# A nanobody against the 70 kDa antigen of Phocoenobacter uteri

The target was the 70 kDa antigen of Phocoenobacter uteri, possibly just one domain of it.

Target sequence: MLGEIIEVCNYGYHVELSTDVVGLVHKSEITYFDRKPKTENYYKKGDKINVKLLKFNEQRVDLSIKQVEPNPYDIFIEQNQVGDVLNGVISNCVKFGYFVELVKGVEGLAHIKSNMNTQFNQGDRVSVEILSINNKKIALKVLK

Its site combined strands, carrying Glu7, His14, Glu16, Val21 to Leu24 and Arg60 to Asp62, with loops carrying Asn10, Tyr11, Asp20 and Gln59.

Starting nanobody: EVQLVESGGGLVQAGGSLRLSCVASGITLSGRFVAWYRQPPGNERDWVATIIRKYTFYADSVKGRFTVSRDNAKNTLYLQMNSLEPEDTATYYCWDQASKIWGQGTLVTVSS

The predicted pose of the binder on its target:
């Protein structure tokens, strides 16, 4: 449905859907592609945007911009399966392994192996194999 | 001249409740975009709750525990805080969007 941004706050957008109906797009509902979006970087007061209704009652109207489109994870699992070999980019390094971006908005986790010759930094390109896909979690094995 | 004055803060044990008030002068609160923010010790000011016309909105950290409301006859904004946790310890501020005016704040301390 179409709405108009009536106020930009650091926590989200207040959006007028029709006469006397105002909802909130929380900043976490702006895009699948930015974990910490700044509201001023995406839309401004007066912008007309498409939104999806998340929760609705007499006192509460919660909205989403990002959920107007399919979740990138759902698209990814239609096109890929366990055993596929993909190129990815290290998006985050943690004590138990590496998060790897497979396509924009979709990450998997590669558990670290005890291998002193195989250390990666954020931004490194790697080849990975999909080990499992469960509950929107993708387990990976680094093949380098 | 717009002025917002918060009150109702204090020391409360975890699990307890408090009701904060924000009395406005120089403006009429009815229908206005007004909000509660809080500043934990040593941290930045965080959004808590907003009321616009009849609609209310809450940060995830307080959803289900806090309720924002207003009394137009008393020109007062309220924040009912239930099931308080030590993490709710902060100075609480009311804010009016149109005037951009903040209150001076009221301290809430939640002990374990």
């Amino acid at each position: 449905m179409l709405g108009e941004i009536i106020e930009v706050c650091n926590y989200g957008y207040h959006v007028e859907l029709s006469t006397d109906v105002v909802g909130l797009v929380h900043k976490s509902e702006i895009t699948y592609f930015d974990r910490k979006p700044k509201t001023e970087n995406y839309y401004k007061k007066g912008d007309k945007i498409n939104v999806k209704l998340l929760k609705f009652n007499e006192q509460r109207v919660d909205l989403s911009i990002k959920q107007v489109e399919p979740n990138p994870y759902d698209i990814f699992i239609e096109q890929n399966q366990v055993g596929d070999v993909l190129n990815g980019v290290i998006s985050n390094c943690v004590k138990f392994g590496y998060f790897v971006e497979l396509v924009k908005g979709v990450e998997g986790l590669a558990h670290i192996k005890s291998n002193m010759n195989t250390q990666f930094n954020q931004g490194d390109r790697v080849s990975v194999e999909i080990l499992s896909i469960n509950n929107k979690k993708i387990a990976l094995k680094v093949l380098k | 001249e717009v002025q917002l004055v918060e009150s109702g803060g204090g020391l409360v044990q975890a699990g307890g409740s408090l009701r904060l008030s924000c009395v406005a002068s120089g403006i009429t609160l009815s229908g206005r975009f007004v909000a509660w923010y809080r500043q934990p010790p040593g941290n930045e000011r965080d959004w808590v709750a907003t009321i616009i016309r009849k609609y209310t909105f809450y940060a995830d950290s307080v959803k289900g525990r806090f309720t924002v409301s207003r009394d137009n006859a008393k020109n007062t904004l309220y924040l009912q805080m239930n099931s308080l946790e030590p993490e709710d310890t902060a100075t609480y501020y009311c804010w009016d969007q149109a005037s951009k005016i903040w209150g001076q704040g009221t301290l809430v301390t939640v002990s374990s």

Numbering is sequential along each chain, rather than by an antibody scheme. All structures and binding effects here were computed, not measured. Each variant was built on, and compared with, the best design so far, called the template.

## CDR2 against the target's strands

The first mutation, Ile52Ser, replaced a binder residue that packed on the target's His14. The variant was predicted to leave the nanobody far less able to bind. It had no reliable pose, so its contacts were unknown, but small, polar serine probably could not cover the histidine ring as isoleucine had.

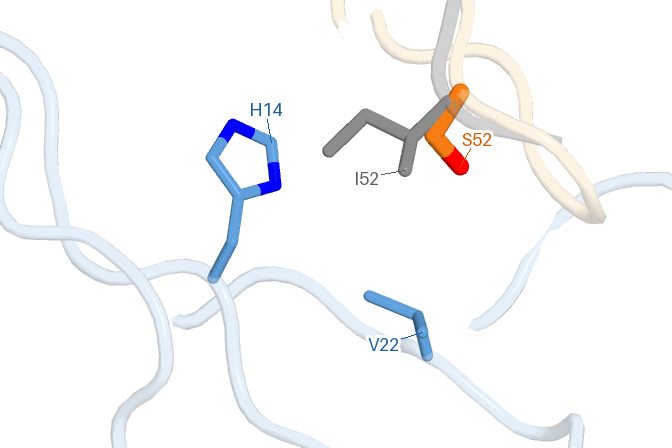
Ile52Ser laid onto the template's pose near His14 and Val22, with the old side chain gray, the new one orange and target residues blue. Each close-up shows one of several predicted models, with close polar atoms joined by dashes; the description keeps to bonds found in a majority of the models.

Phe57Leu altered a ring that rested on the target's His14, Gly23 and Leu24. As modelled, it was a large loss for binding, and no convincing complex emerged. Leucine is also hydrophobic, so this patch may have needed the breadth of a flat ring.

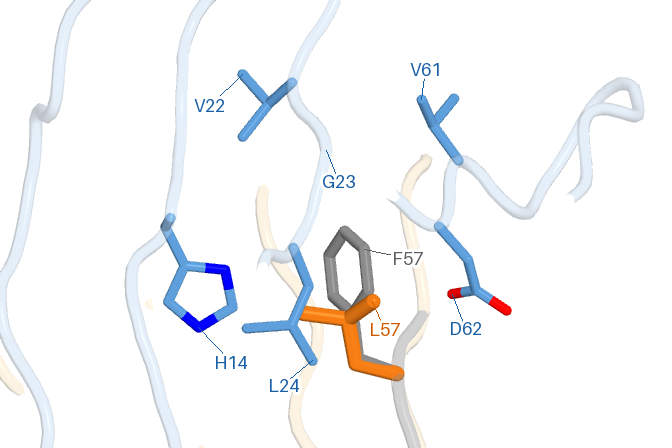
Phe57Leu laid onto the template's pose near His14, Gly23 and Leu24.

Lys54Asp reversed the charge of a residue that only grazed the target's Glu58 and Gln59. With this mutation, the binder was expected to bind far worse, and its placement became uncertain. Such light contacts hardly explained the result, though repulsion from Glu58 was one possibility.

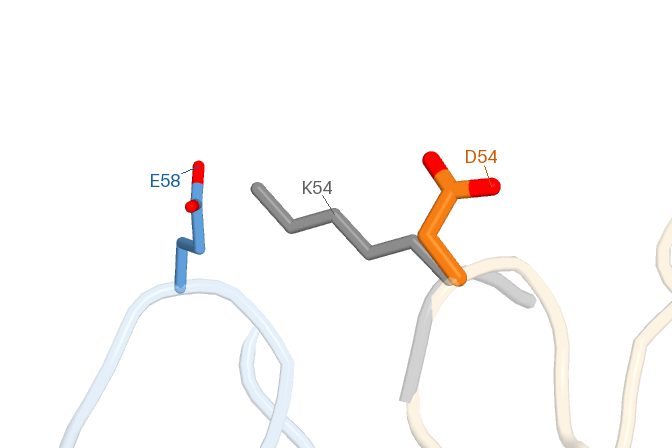
Lys54Asp laid onto the template's pose beside Glu58.

Thr50Tyr changed a residue that hydrogen-bonded to the target's Tyr11 and packed on His14. Its computed effect on binding was highly detrimental, leaving no dependable pose. Tyrosine kept a hydroxyl, but on a ring that was probably too bulky for the space.

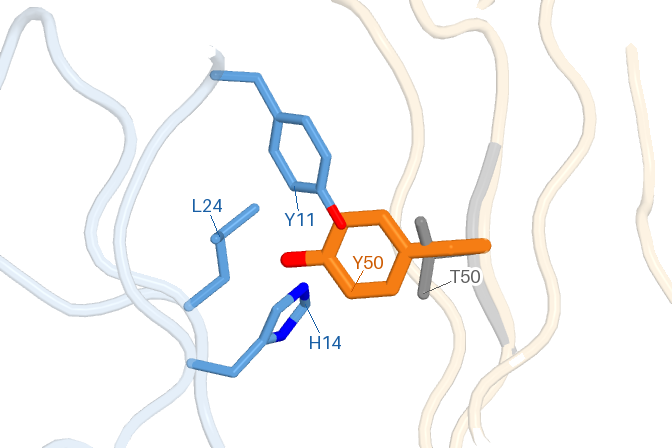
Thr50Tyr laid onto the template's pose among Tyr11, His14 and Leu24.

## The CDR2 stretch beside Gln59

Thr56Asn changed a residue whose backbone hydrogen-bonded to the backbone of the target's Gln59. The variant bound about equally well in the prediction and was not adopted. Asparagine kept the same bond, presumably because a link between main chains depends little on the side chain.

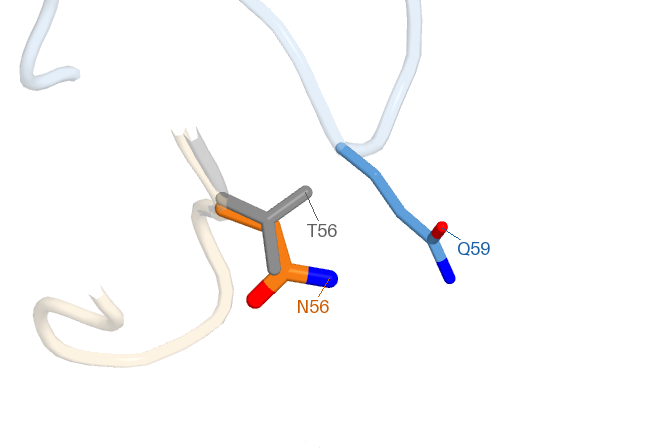
Thr56Asn beside the target's Gln59.

Lys54Met + Tyr55Trp changed the lysine near the target's Glu58 and a tyrosine that packed on Val21, Val22, Gln59 and Val61 while hydrogen-bonding to the Asp20 backbone. With both in place, predicted binding was much weaker than for the template, and the pose was unresolved. The lost charge, the larger ring or both could have been responsible.

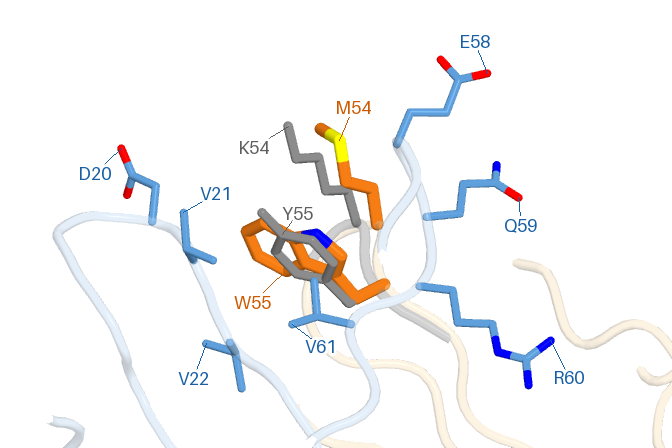
Lys54Met + Tyr55Trp laid onto the template's pose near Asp20, Val21, Glu58 and Val61.

## CDR1 and CDR2 around His14 and the valines

Phe33Tyr + Tyr55Phe added a hydroxyl to the CDR1 ring lying on the target's Glu7, Cys9 and His14, and removed the one near Asp20. The pair was predicted to leave the binder much less able to bind. No trustworthy pose appeared, and this variant alone could not show which mutation mattered.

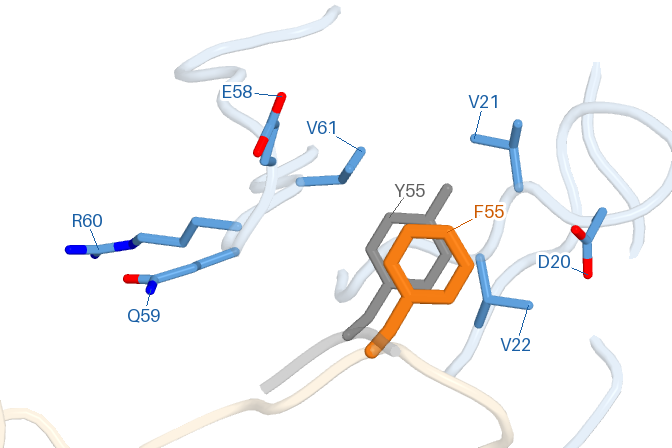
Tyr55Phe near Asp20, Val21, Val22 and Val61.

Phe33Val + Thr50Ile shrank that same CDR1 residue and replaced the threonine bonded to the target's Tyr11. By the calculation, this was a major loss for binding, with no settled complex. Isoleucine could not have kept a side-chain hydrogen bond, but the two mutations' effects were inseparable.

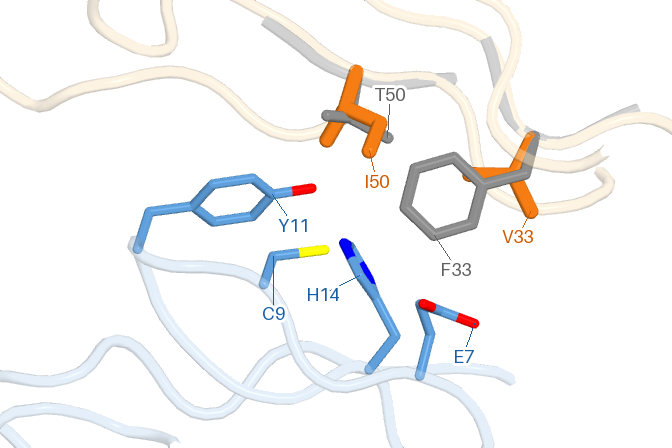
Phe33Val + Thr50Ile laid onto the template's pose near Glu7, Cys9, Tyr11 and His14.

Phe57Asp put an acid in place of the ring covering the target's His14, Gly23 and Leu24. The binder was expected to bind worse, and could not be placed with confidence. A short, charged side chain probably made a poor cover for this largely nonpolar patch.

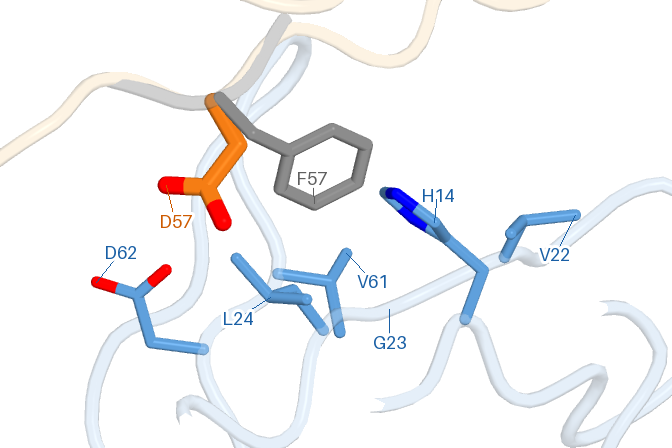
Phe57Asp laid onto the template's pose near His14, Leu24 and Asp62.

Tyr55Phe, now alone, removed the hydroxyl that bonded to the target's Asp20 backbone. The predicted effect on binding was favorable, and the variant became the template. The ring still packed on Val21, Val22, Gln59 and Val61, so the lost bond may not have repaid the cost of taking a hydroxyl out of water. This also pointed to Phe33Tyr as the liability in the earlier pair.

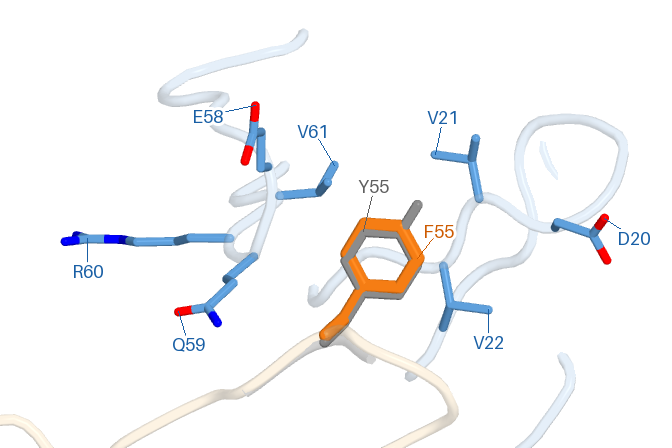
Tyr55Phe among Asp20, Val21, Val22, Gln59 and Val61.

Arg53Tyr replaced a residue that formed a salt bridge with the target's Glu16 and packed on Val22. The variant bound far worse, according to the prediction, and lacked a credible pose. Tyrosine could offer packing but no positive charge, which suggested that the salt bridge was an anchor.

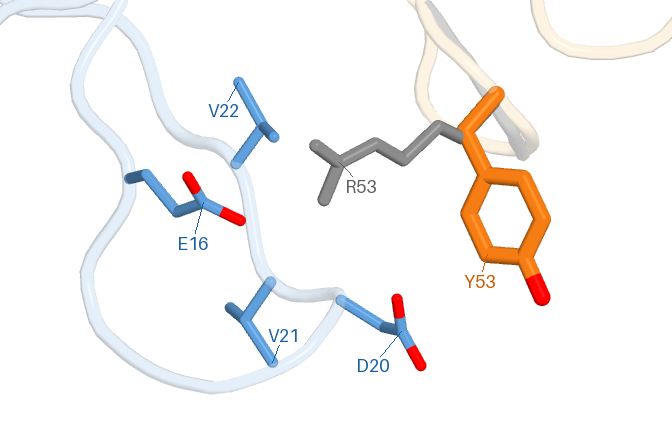
Arg53Tyr laid onto the template's pose near Glu16 and Val22.

Phe57Trp enlarged the ring over the target's His14, Gly23 and Leu24. With it in place, modelled binding was stronger than for the template, and the mutation was carried forward. Tryptophan kept those contacts, extended to Val22 and Arg60, and hydrogen-bonded to Asp62 and the Val61 backbone. It probably helped by pairing a broader surface with a ring NH, a donor that phenylalanine lacks.

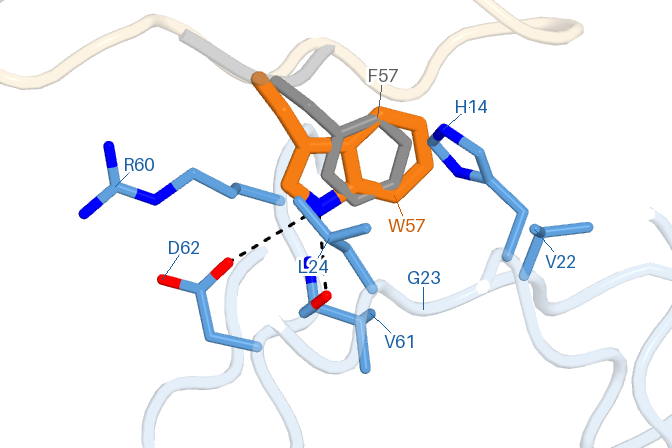
Phe57Trp among His14, Val22, Leu24, Arg60, Val61 and Asp62.

## The residues flanking His14

Phe33Val + Ile52Leu changed residues that, in this template, touched the target's Glu7 and His14, and His14 and Val22, respectively. The variant was predicted to be better able to bind and became the template. Both positions kept their partners, while the binder's framework Tyr37 gained a hydrogen bond to Asn10 and packing on Asn10 and Tyr11. The binder's Thr50 lost contact with His14, and its Gln97 lost a hydrogen bond to Glu7.

A small resettling may have brought the framework closer, though neither mutation could be credited alone. Since valine was tolerated here, Thr50Ile became the likelier problem in the earlier pair, albeit on a different template.

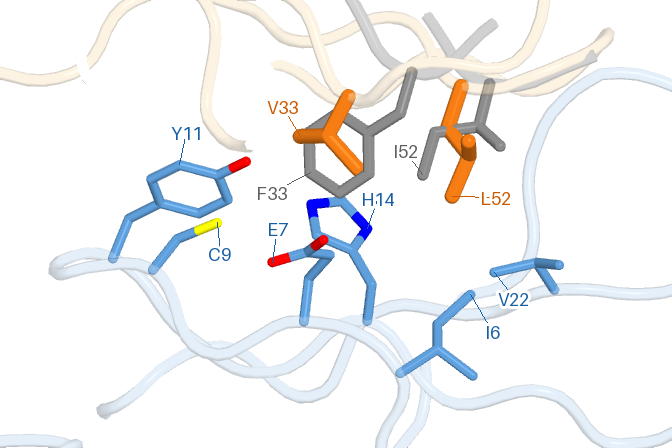
Phe33Val + Ile52Leu near Glu7, Tyr11, His14 and Val22.

Trp57Glu replaced the ring that spanned the target's His14 and Val22 to Leu24 and bonded to the Val61 backbone. As computed, it was a severe loss for binding, without a reliable pose. As with aspartate, the likely causes were lost aromatic packing and a negative charge near the target's Asp62.

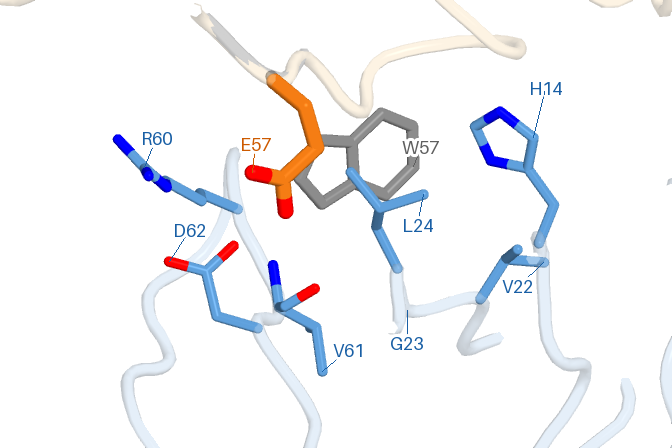
Trp57Glu laid onto the template's pose near His14, Leu24, Val61 and Asp62.

Val33Glu introduced an acid where valine packed on the target's Glu7 and His14. The binder was expected to bind far worse. Glutamate hydrogen-bonded to Tyr11 and His14, and the binder's Gln97 regained its bond to Glu7. However, the new charge sat close to Glu7, and the binder's Tyr37 lost its hold on Asn10 and Tyr11. Repulsion and lost packing apparently outweighed the added hydrogen bonds.

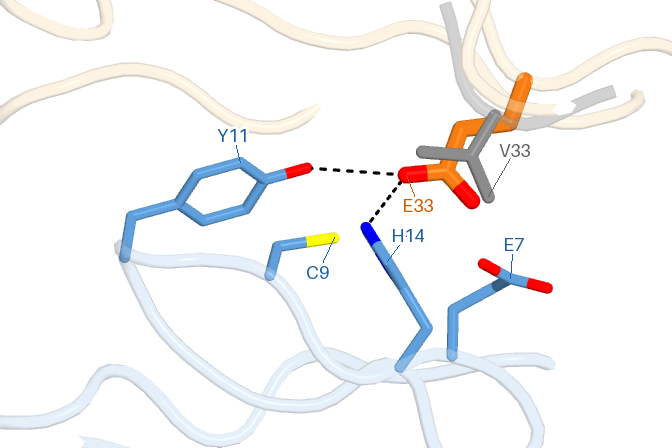
Val33Glu among Glu7, Cys9, Tyr11 and His14.

## The interface as a whole

The best design carried Phe33Val + Ile52Leu + Tyr55Phe + Phe57Trp. It was predicted to bind far better than the starting nanobody, with moderate confidence in its modelled interface.

Final nanobody: EVQLVESGGGLVQAGGSLRLSCVASGITLSGRVVAWYRQPPGNERDWVATILRKFTWYADSVKGRFTVSRDNAKNTLYLQMNSLEPEDTATYYCWDQASKIWGQGTLVTVSS

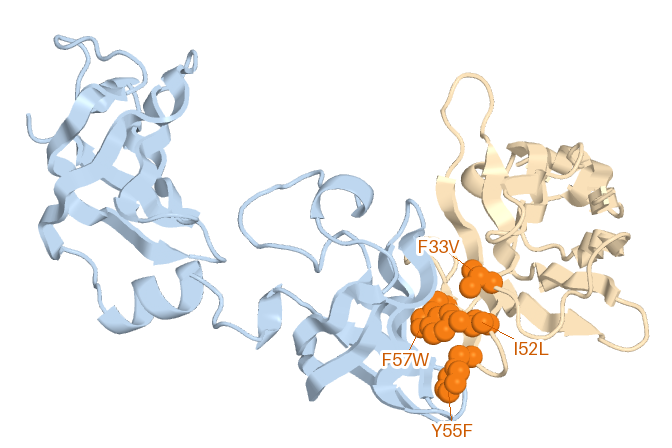
The final complex, with the target pale blue, the binder pale orange and side chains differing from the start as orange spheres.

For this target, the predictions favored an interface carried mainly by CDR2. Binder position 57 wanted a broad aromatic, best of all tryptophan, over the target's His14 and Val22 to Leu24. Position 55 suited phenylalanine against Val21 and Val61, and position 53 arginine opposite Glu16. Nonpolar side chains suited positions 33 and 52 around His14, with valine and leucine the preferred pair. Threonine at 50 and tyrosine at 37 engaged the Asn10–Tyr11 loop, while position 56 contributed through its backbone and accepted asparagine.

The predictions favored keeping lysine at 54 and avoiding acids at 33, 54 and 57, each near an acidic target residue. They also argued against serine at 52, leucine at 57, tyrosine at 50 or 53 and, less directly, tyrosine at 33 and isoleucine at 50.